# Reshaping a nanobody against a Pseudomonas carrier domain

The starting design was a nanobody set against a mostly helical face of a carrier domain-containing protein from Pseudomonas. All structures and binding effects described here were computed, not measured.

Target sequence: MEDKVLKLIEEAMEADEGTLSKGQSLDWDSIAVLTFMSLANERLDKNLSANRLNACKSVDDVIGLVTES

Starting nanobody: QVQLVESGGGLVQTGDSLRLSCAASGRTEGAIFIGWFRQAPGKERELVAAILIRIGVAYYADFAKGRFTISRDNAKNMLYLRMSSLKPEDTAVYYCAAFFFEKTGRTTERYDYWGQGTQVTVSS

Structure prediction before any mutation:
Amino acid sequence: MEDKVLKLIEEAMEADEGTLSKGQSLDWDSIAVLTFMSLANERLDKNLSANRLNACKSVDDVIGLVTES
Amino acid sequence: QVQLVESGGGLVQTGDSLRLSCAASGRTEGAIFIGWFRQAPGKERELVAAILIRIGVAYYADFAKGRFTISRDNAKNMLYLRMSSLKPEDTAVYYCAAFFFEKTGRTTERYDYWGQGTQVTVSS
């Protein structure tokens, strides 16, 4: 699950595969957040809160958010 | 190809309400989201509100929560932004935009369409 989420974050940010790591600080804009929400729904069957995603500060925070729901 | 045309901007006073409209032509059903952005002089363009097309859920920037409502009329291919309790800091050009997602090989690319913008000016 964690590697799948990381890959989706990279896709939403238009970063190349393998360029992000789990401990990394996350600096993404609203477009990337909305894109990630759509991808998580489509590929992982997850319905995530944009407010909680915007509060995430790292890749680990996003992984934690996806895996709790 | 999608074309987006905004309307409904104007000069209003603090506390007024205003409804912006966005007429879309072309195929918007494949969009990731469609929404409203704004840009004030000397500032970066910022998201106001969006509808995620697949999920049907609206997203609002913090400054818009409780004051702005985004809605979509699929039959008319229209997107609306109802703004209430307007403040001088809401003065900006407001843009309608639709975002699409395409996976090409090992990379994912977003592409987007934007309207020409409509000016909203809120006087004190």
């Amino acid at each position: 699950m964690e590697d799948k989420v990381l890959k989706l974050i990279e896709e939403a940010m238009e970063a190349d595969e393998g360029t992000l790591s789990k401990g990394q600080s996350l600096d993404w804009d609203s477009i990337a957040v909305l894109t990630f929400m759509s991808l998580a729904n489509e590929r992982l069957d997850k319905n995530l809160s944009a407010n909680r995603l915007n509060a995430c500060k790292s890749v680990d925070d996003v992984i934690g958010l996806v895996t709790e729901s | 190809q999608v074309q987006l045309v905004e309307s409904g901007g104007g000069l209003v006073q603090t506390g007024d309400s205003l409804r912006l409209s966005c007429a879309a032509s072309g195929r918007t059903e494949g969009a990731i989201f469609i929404g409203w952005f704004r840009q004030a002089p000397g500032k970066e363009r910022e998201l106001v509100a969006a509808i995620l097309i697949r999920i049907g859920v609206a997203y609002y920037a913090d400054f818009a929560k409780g004051r702005f409502t985004i809605s979509r009329d699929n039959a008319k291919n229209m997107l609306y932004l109802r703004m209430s309790s307007l403040k001088p800091e809401d003065t900006a050009v407001y843009y309608c935009a639709a975002f699409f997602f395409e996976k090409t090989g090992r990379t994912t690319e977003r592409y987007d369409y934007w309207g020409q913008g409509t000016q909203v000016t809120v006087s004190s």

Numbering is sequential along each chain rather than by an antibody scheme, and residues belong to the nanobody unless marked as the target's.

Phe33, Phe37, Leu47, Leu52, Tyr59 and Phe99 gathered around a hydrophobic patch formed by target Ile31 and Leu34. On one side, Arg54 of CDR2 hydrogen-bonded to target Asn41. On the other, Arg110 of CDR3 formed a salt bridge with target Glu14. Each variant was made from the best design so far, called the parent sequence.

## CDR3 and the aromatic core

With threonine 108 to isoleucine and arginine 110 to phenylalanine, both in CDR3, the predicted association with the target seemed to deteriorate. Neither new side chain could replace Thr108's hydrogen bond to target Glu11 or Arg110's salt bridge. That may explain the loss, but the variant could not be reliably placed on the target.

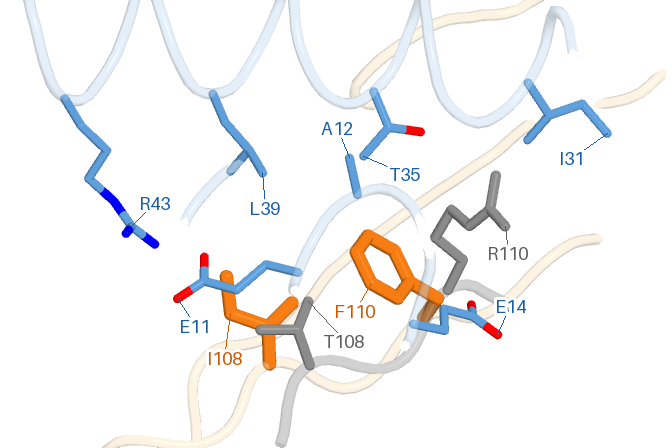
Arginine 110 to phenylalanine and threonine 108 to isoleucine near target Glu11 and Glu14, with old side chains gray, new ones orange and target residues blue. These views use one predicted model apiece and draw its polar contacts as dashes; some don't hold up in repeat predictions, and the text doesn't count them.

With phenylalanine 33 to isoleucine in CDR1 and threonine 108 to serine, the computed affinity stayed about where it was. Ile33 kept target Leu34 but lost target Ile31, and Ser108 touched target Glu11 without a hydrogen bond. A new salt bridge from Arg54 to target Glu42 may have compensated.

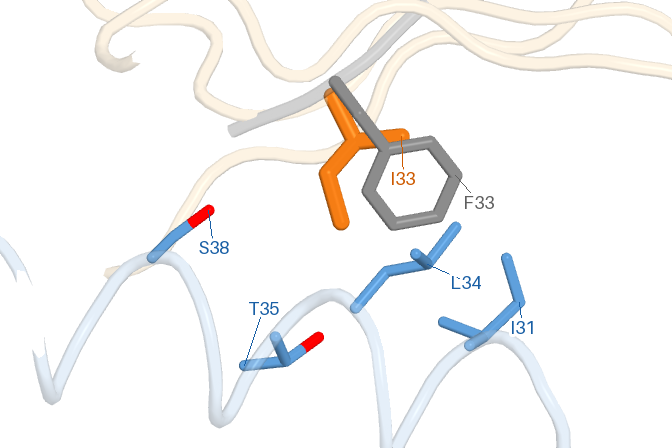
Phenylalanine 33 to isoleucine beside target Ile31 and Leu34.

After tyrosine 59 to glycine in CDR2 and phenylalanine 99 to leucine in CDR3, the complex was expected to form less readily. Tyr59 had rested against target Leu34 and Ala50 and hydrogen-bonded to target Asn54, while Phe99 had covered target Ile31. Removing both rings plausibly hollowed the core, though no dependable model showed how.

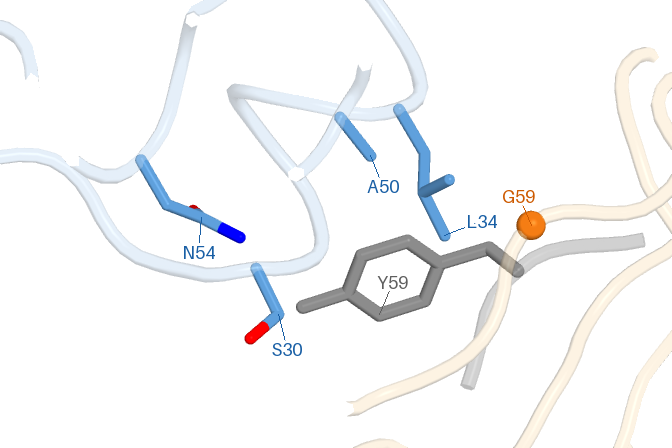
Tyrosine 59 to glycine near target Leu34, Ala50 and Asn54.

## CDR3 along the acidic edge

Under threonine 107 to arginine and glutamate 109 to arginine, the modelled interface became stronger. Thr107 had made no lasting contact, whereas Arg107 hydrogen-bonded to the backbone of target Ala15. Position 109 only grazed target Glu14, before and after. The added positive charge probably suited this acidic stretch, and both swaps entered the parent sequence.

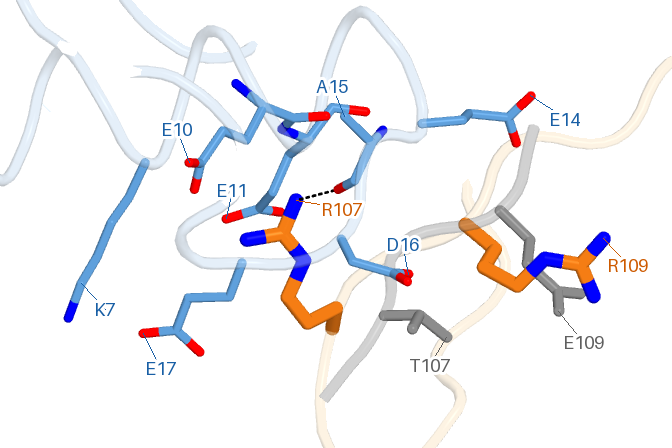
Threonine 107 to arginine and glutamate 109 to arginine near target Glu14, Ala15 and Asp16.

The variant with phenylalanine 101 to leucine and threonine 108 to leucine showed better predicted binding. Leu101 kept the ring's contacts with target Thr35 and Leu39. Position 108 traded hydrogen bonds to target Glu11 and Arg43 for packing against target Glu11 and Leu39. Elsewhere, Ile32 reached target Ser38 and Ala50 reached target Leu34, suggesting a closer fit. Both swaps were carried forward.

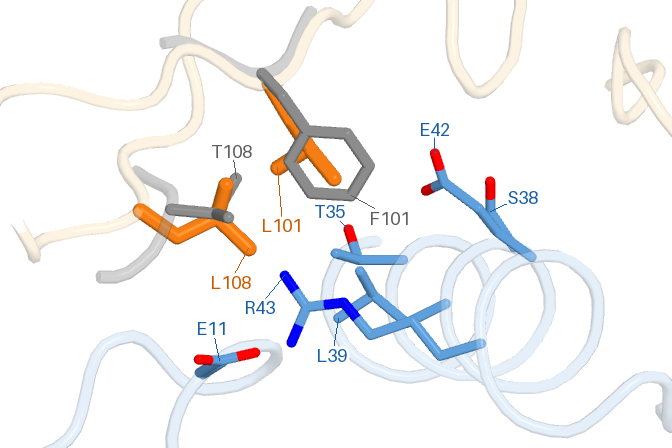
Phenylalanine 101 to leucine and threonine 108 to leucine near target Glu11, Thr35 and Leu39.

## CDR2 on the central helix

With isoleucine 55 to arginine and tyrosine 59 to isoleucine, the predicted association seemed to hold. Arg55 kept target Asn41, added target Asn47 and hydrogen-bonded to the backbone of target Leu48. Ile59 lost the bond to target Asn54 but still covered target Leu34 and Ala50. Gains and losses apparently balanced, and the parent sequence was retained.

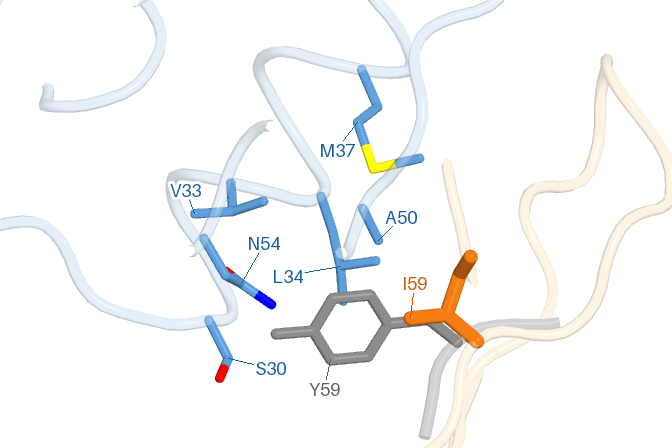
Tyrosine 59 to isoleucine near target Leu34, Met37 and Ala50.

With leucine 52 to phenylalanine and tyrosine 59 to valine, the computed affinity fell. Phe52 added target Ser38 to leucine's contacts, but Val59 kept only target Leu34 of tyrosine's partners. Valine may have been too short, or the new ring too bulky for its neighbours, since Ile32, Ala50 and Arg54 also lost packing.

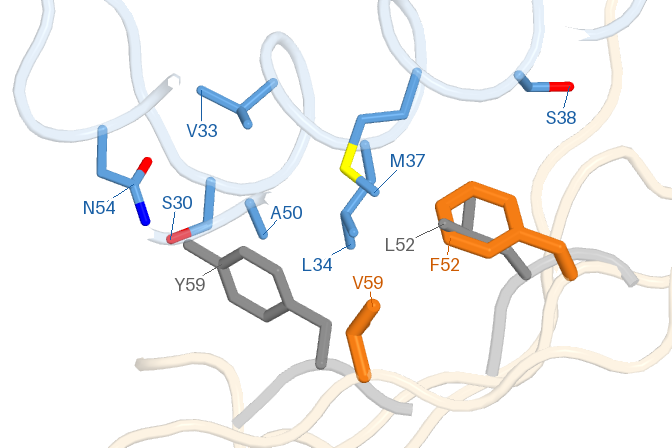
Tyrosine 59 to valine and leucine 52 to phenylalanine around target Leu34 and Met37.

Under leucine 52 to tyrosine and leucine 108 to phenylalanine, the modelled interface became far weaker. Tyr52 held target Met37 but lost target Leu34, as did nearby Ala50. Phe108 left target Glu11 for target Arg43, and Arg110 lost its backbone hydrogen bond to target Glu14. Again, a ring at position 52 may have disturbed the fit.

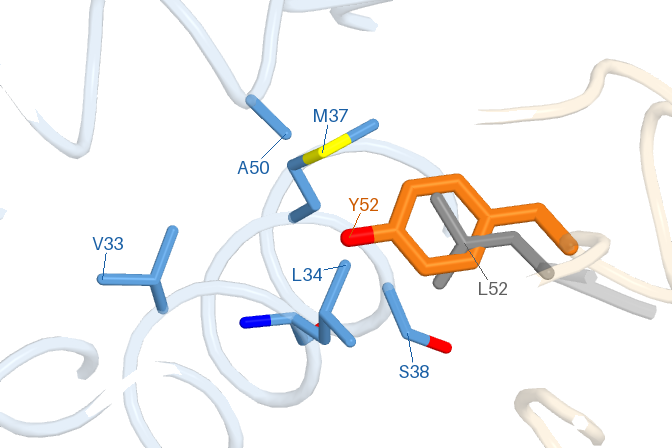
Leucine 52 to tyrosine beside target Leu34 and Met37.

## Around the hydrophobic patch

The variant with phenylalanine 33 to leucine and leucine 101 back to phenylalanine showed much poorer predicted binding. Leu33 lost target Ile31, Phe101 missed target Leu39, and Leu47 and Ala50 came away from target Leu34. Isoleucine at position 33 had lost the same contact without an overall penalty, so that gap alone seemed an incomplete explanation.

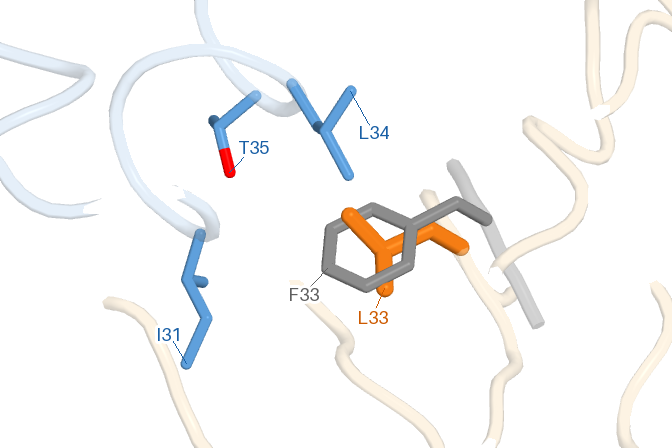
Phenylalanine 33 to leucine near target Ile31, Leu34 and Thr35.

With alanine 50 to leucine and arginine 54 to glycine, both in CDR2, the predicted association seemed to deteriorate sharply. Although larger, Leu50 only brushed target Leu34, where alanine had sat snugly. Gly54 gave up the hydrogen bond to target Asn41 and the packing against target Glu42. Crowding at the centre and a lost hold at the rim could both have contributed.

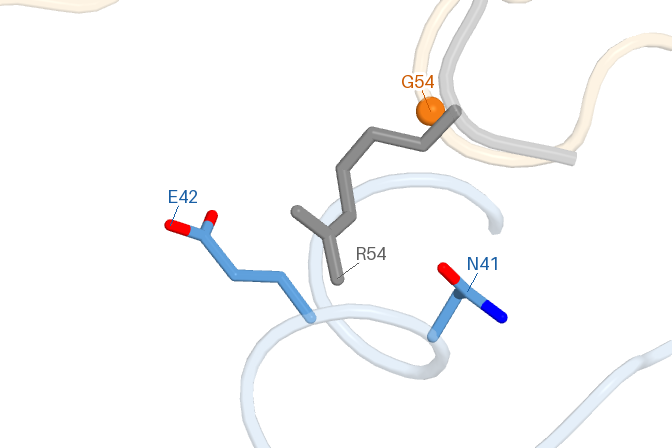
Arginine 54 to glycine beside target Asn41 and Glu42.

With phenylalanine 33 to tyrosine and tyrosine 59 to serine, the computed affinity fell steeply. Tyr33 gained hydrogen bonds to target Thr35 and the backbone of target Ile31. Ser59, however, lost target Asn54 and scarcely reached target Leu34 and Ala50. New hydrogen bonds must first displace water, and these apparently could not repay the lost packing.

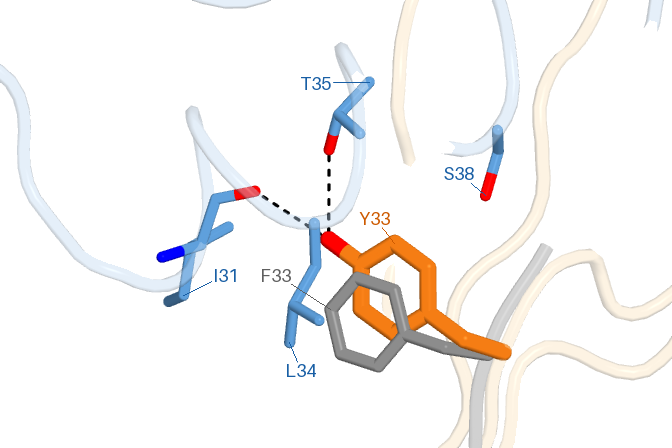
Phenylalanine 33 to tyrosine near target Ile31 and Thr35.

After isoleucine 32 to tyrosine in CDR1 and arginine 110 to valine, the complex was expected to form far less readily. Tyr32 left target Thr35 and hydrogen-bonded to target Glu42. Val110 kept its backbone bond to target Glu14 but lost the salt bridge, along with arginine's contacts to target Ala12, Ile31 and Thr35. Arginine's length and charge probably both mattered.

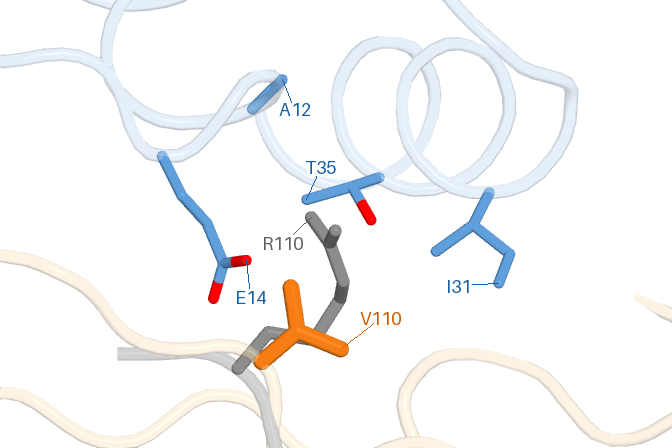
Arginine 110 to valine near target Ala12, Glu14, Ile31 and Thr35.

Under isoleucine 55 to threonine and phenylalanine 99 to tyrosine, the modelled interface became stronger. Thr55 still lay against target Asn41 and Tyr99 against target Ile31, so their own contacts did not explain the gain. Leu52 newly touched target Ser38 and Tyr59 packed against target Asn54, while Leu47 lost its contacts, hinting at a small shift. Both swaps joined the parent sequence.

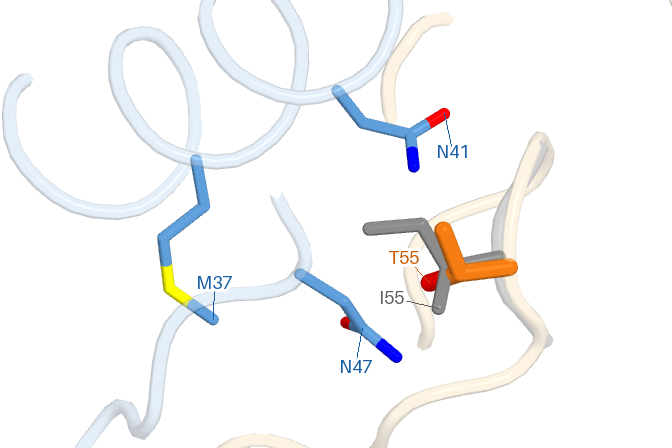
Isoleucine 55 to threonine near target Met37, Asn41 and Asn47.

## The rim of the interface

The variant with glutamate 29 to serine in CDR1 and arginine 106 to serine in CDR3 showed essentially unchanged predicted binding. Neither position engaged the target consistently before or after, which probably explained the indifference. The swaps were not kept.

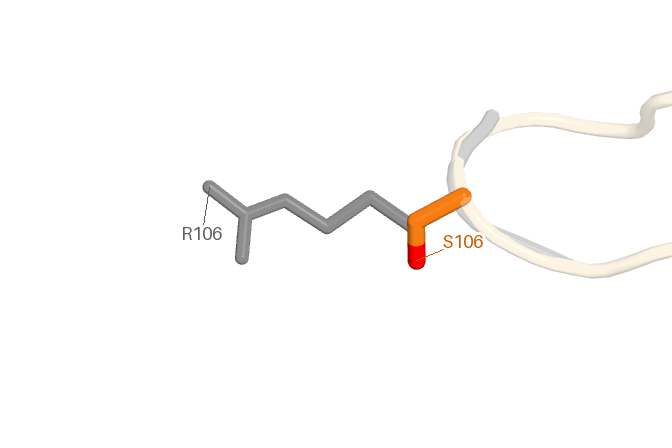
Arginine 106 to serine, with no target residue close enough to draw.

With valine 57 to threonine in CDR2 and leucine 108 to tyrosine, the predicted association seemed to hold. Thr57, like valine, only skimmed target Met37, while Tyr108 leaned on target Arg43 instead of target Glu11. Position 108 apparently had room for a ring, but the parent sequence stayed as it was.

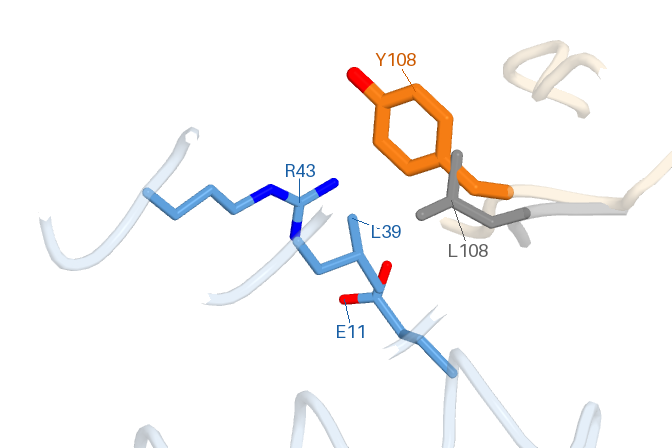
Leucine 108 to tyrosine near target Glu11, Leu39 and Arg43.

With valine 57 to isoleucine and arginine 109 to proline, the computed affinity fell. Ile57 made firmer contact with target Asn47, and position 109 still only grazed target Glu14. Proline removed a positive charge and may have distorted CDR3, since Leu101 lost target Thr35 and Leu108 lost target Glu11.

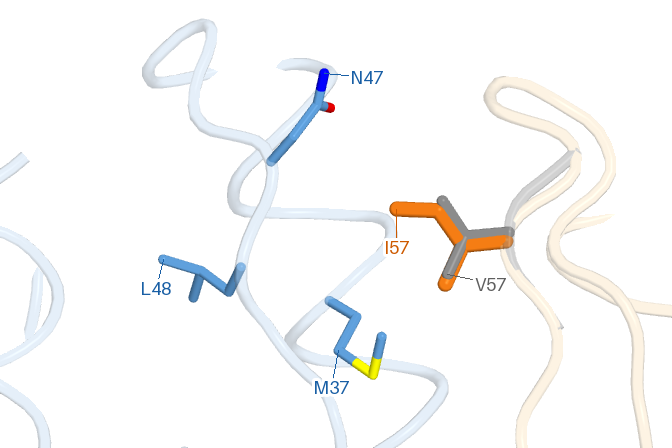
Valine 57 to isoleucine near target Met37, Asn47 and Leu48.

## The whole interface

The best design carried Thr55, Tyr99, Leu101, Arg107, Leu108 and Arg109. It was predicted to bind far better than the start, with a confidently modelled interface in which Arg107 formed a salt bridge with target Asp16.

Final nanobody: QVQLVESGGGLVQTGDSLRLSCAASGRTEGAIFIGWFRQAPGKERELVAAILIRTGVAYYADFAKGRFTISRDNAKNMLYLRMSSLKPEDTAVYYCAAYFLEKTGRRLRRYDYWGQGTQVTVSS

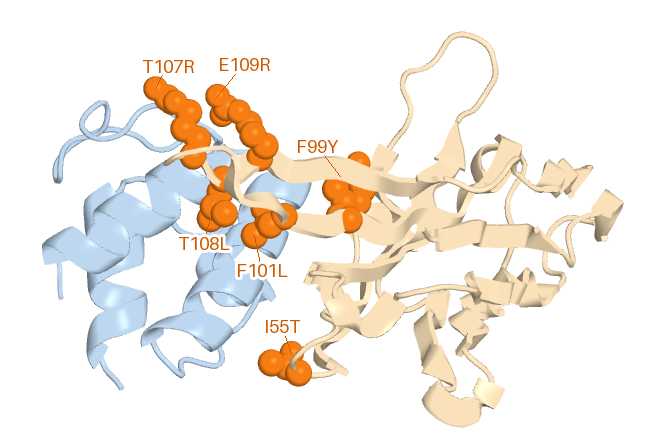
The final complex, with the target pale blue, the nanobody pale orange and side chains that differ from the start as orange spheres.

Because swaps came in pairs, preferences at single positions remained inferences. Around target Ile31 and Leu34, the predictions favored a close hydrophobic fit: rings at nanobody positions 33, 37 and 99, a small Ala50, Leu52, and a large side chain at 59, where tyrosine also supplied a hydrogen bond. Ile32, Leu101 and the more tolerant Leu108 extended this packing. At the flanks, they favored arginines at 107, 109 and 110 facing the target's acidic edge, and Arg54 reaching target Asn41.

The changes to avoid, judging by the variants predicted to bind less well, were extra bulk at 32, 50 or 52, leucine or tyrosine at 33, a short side chain at 59, proline at 109, and removal of Arg54 or Arg110.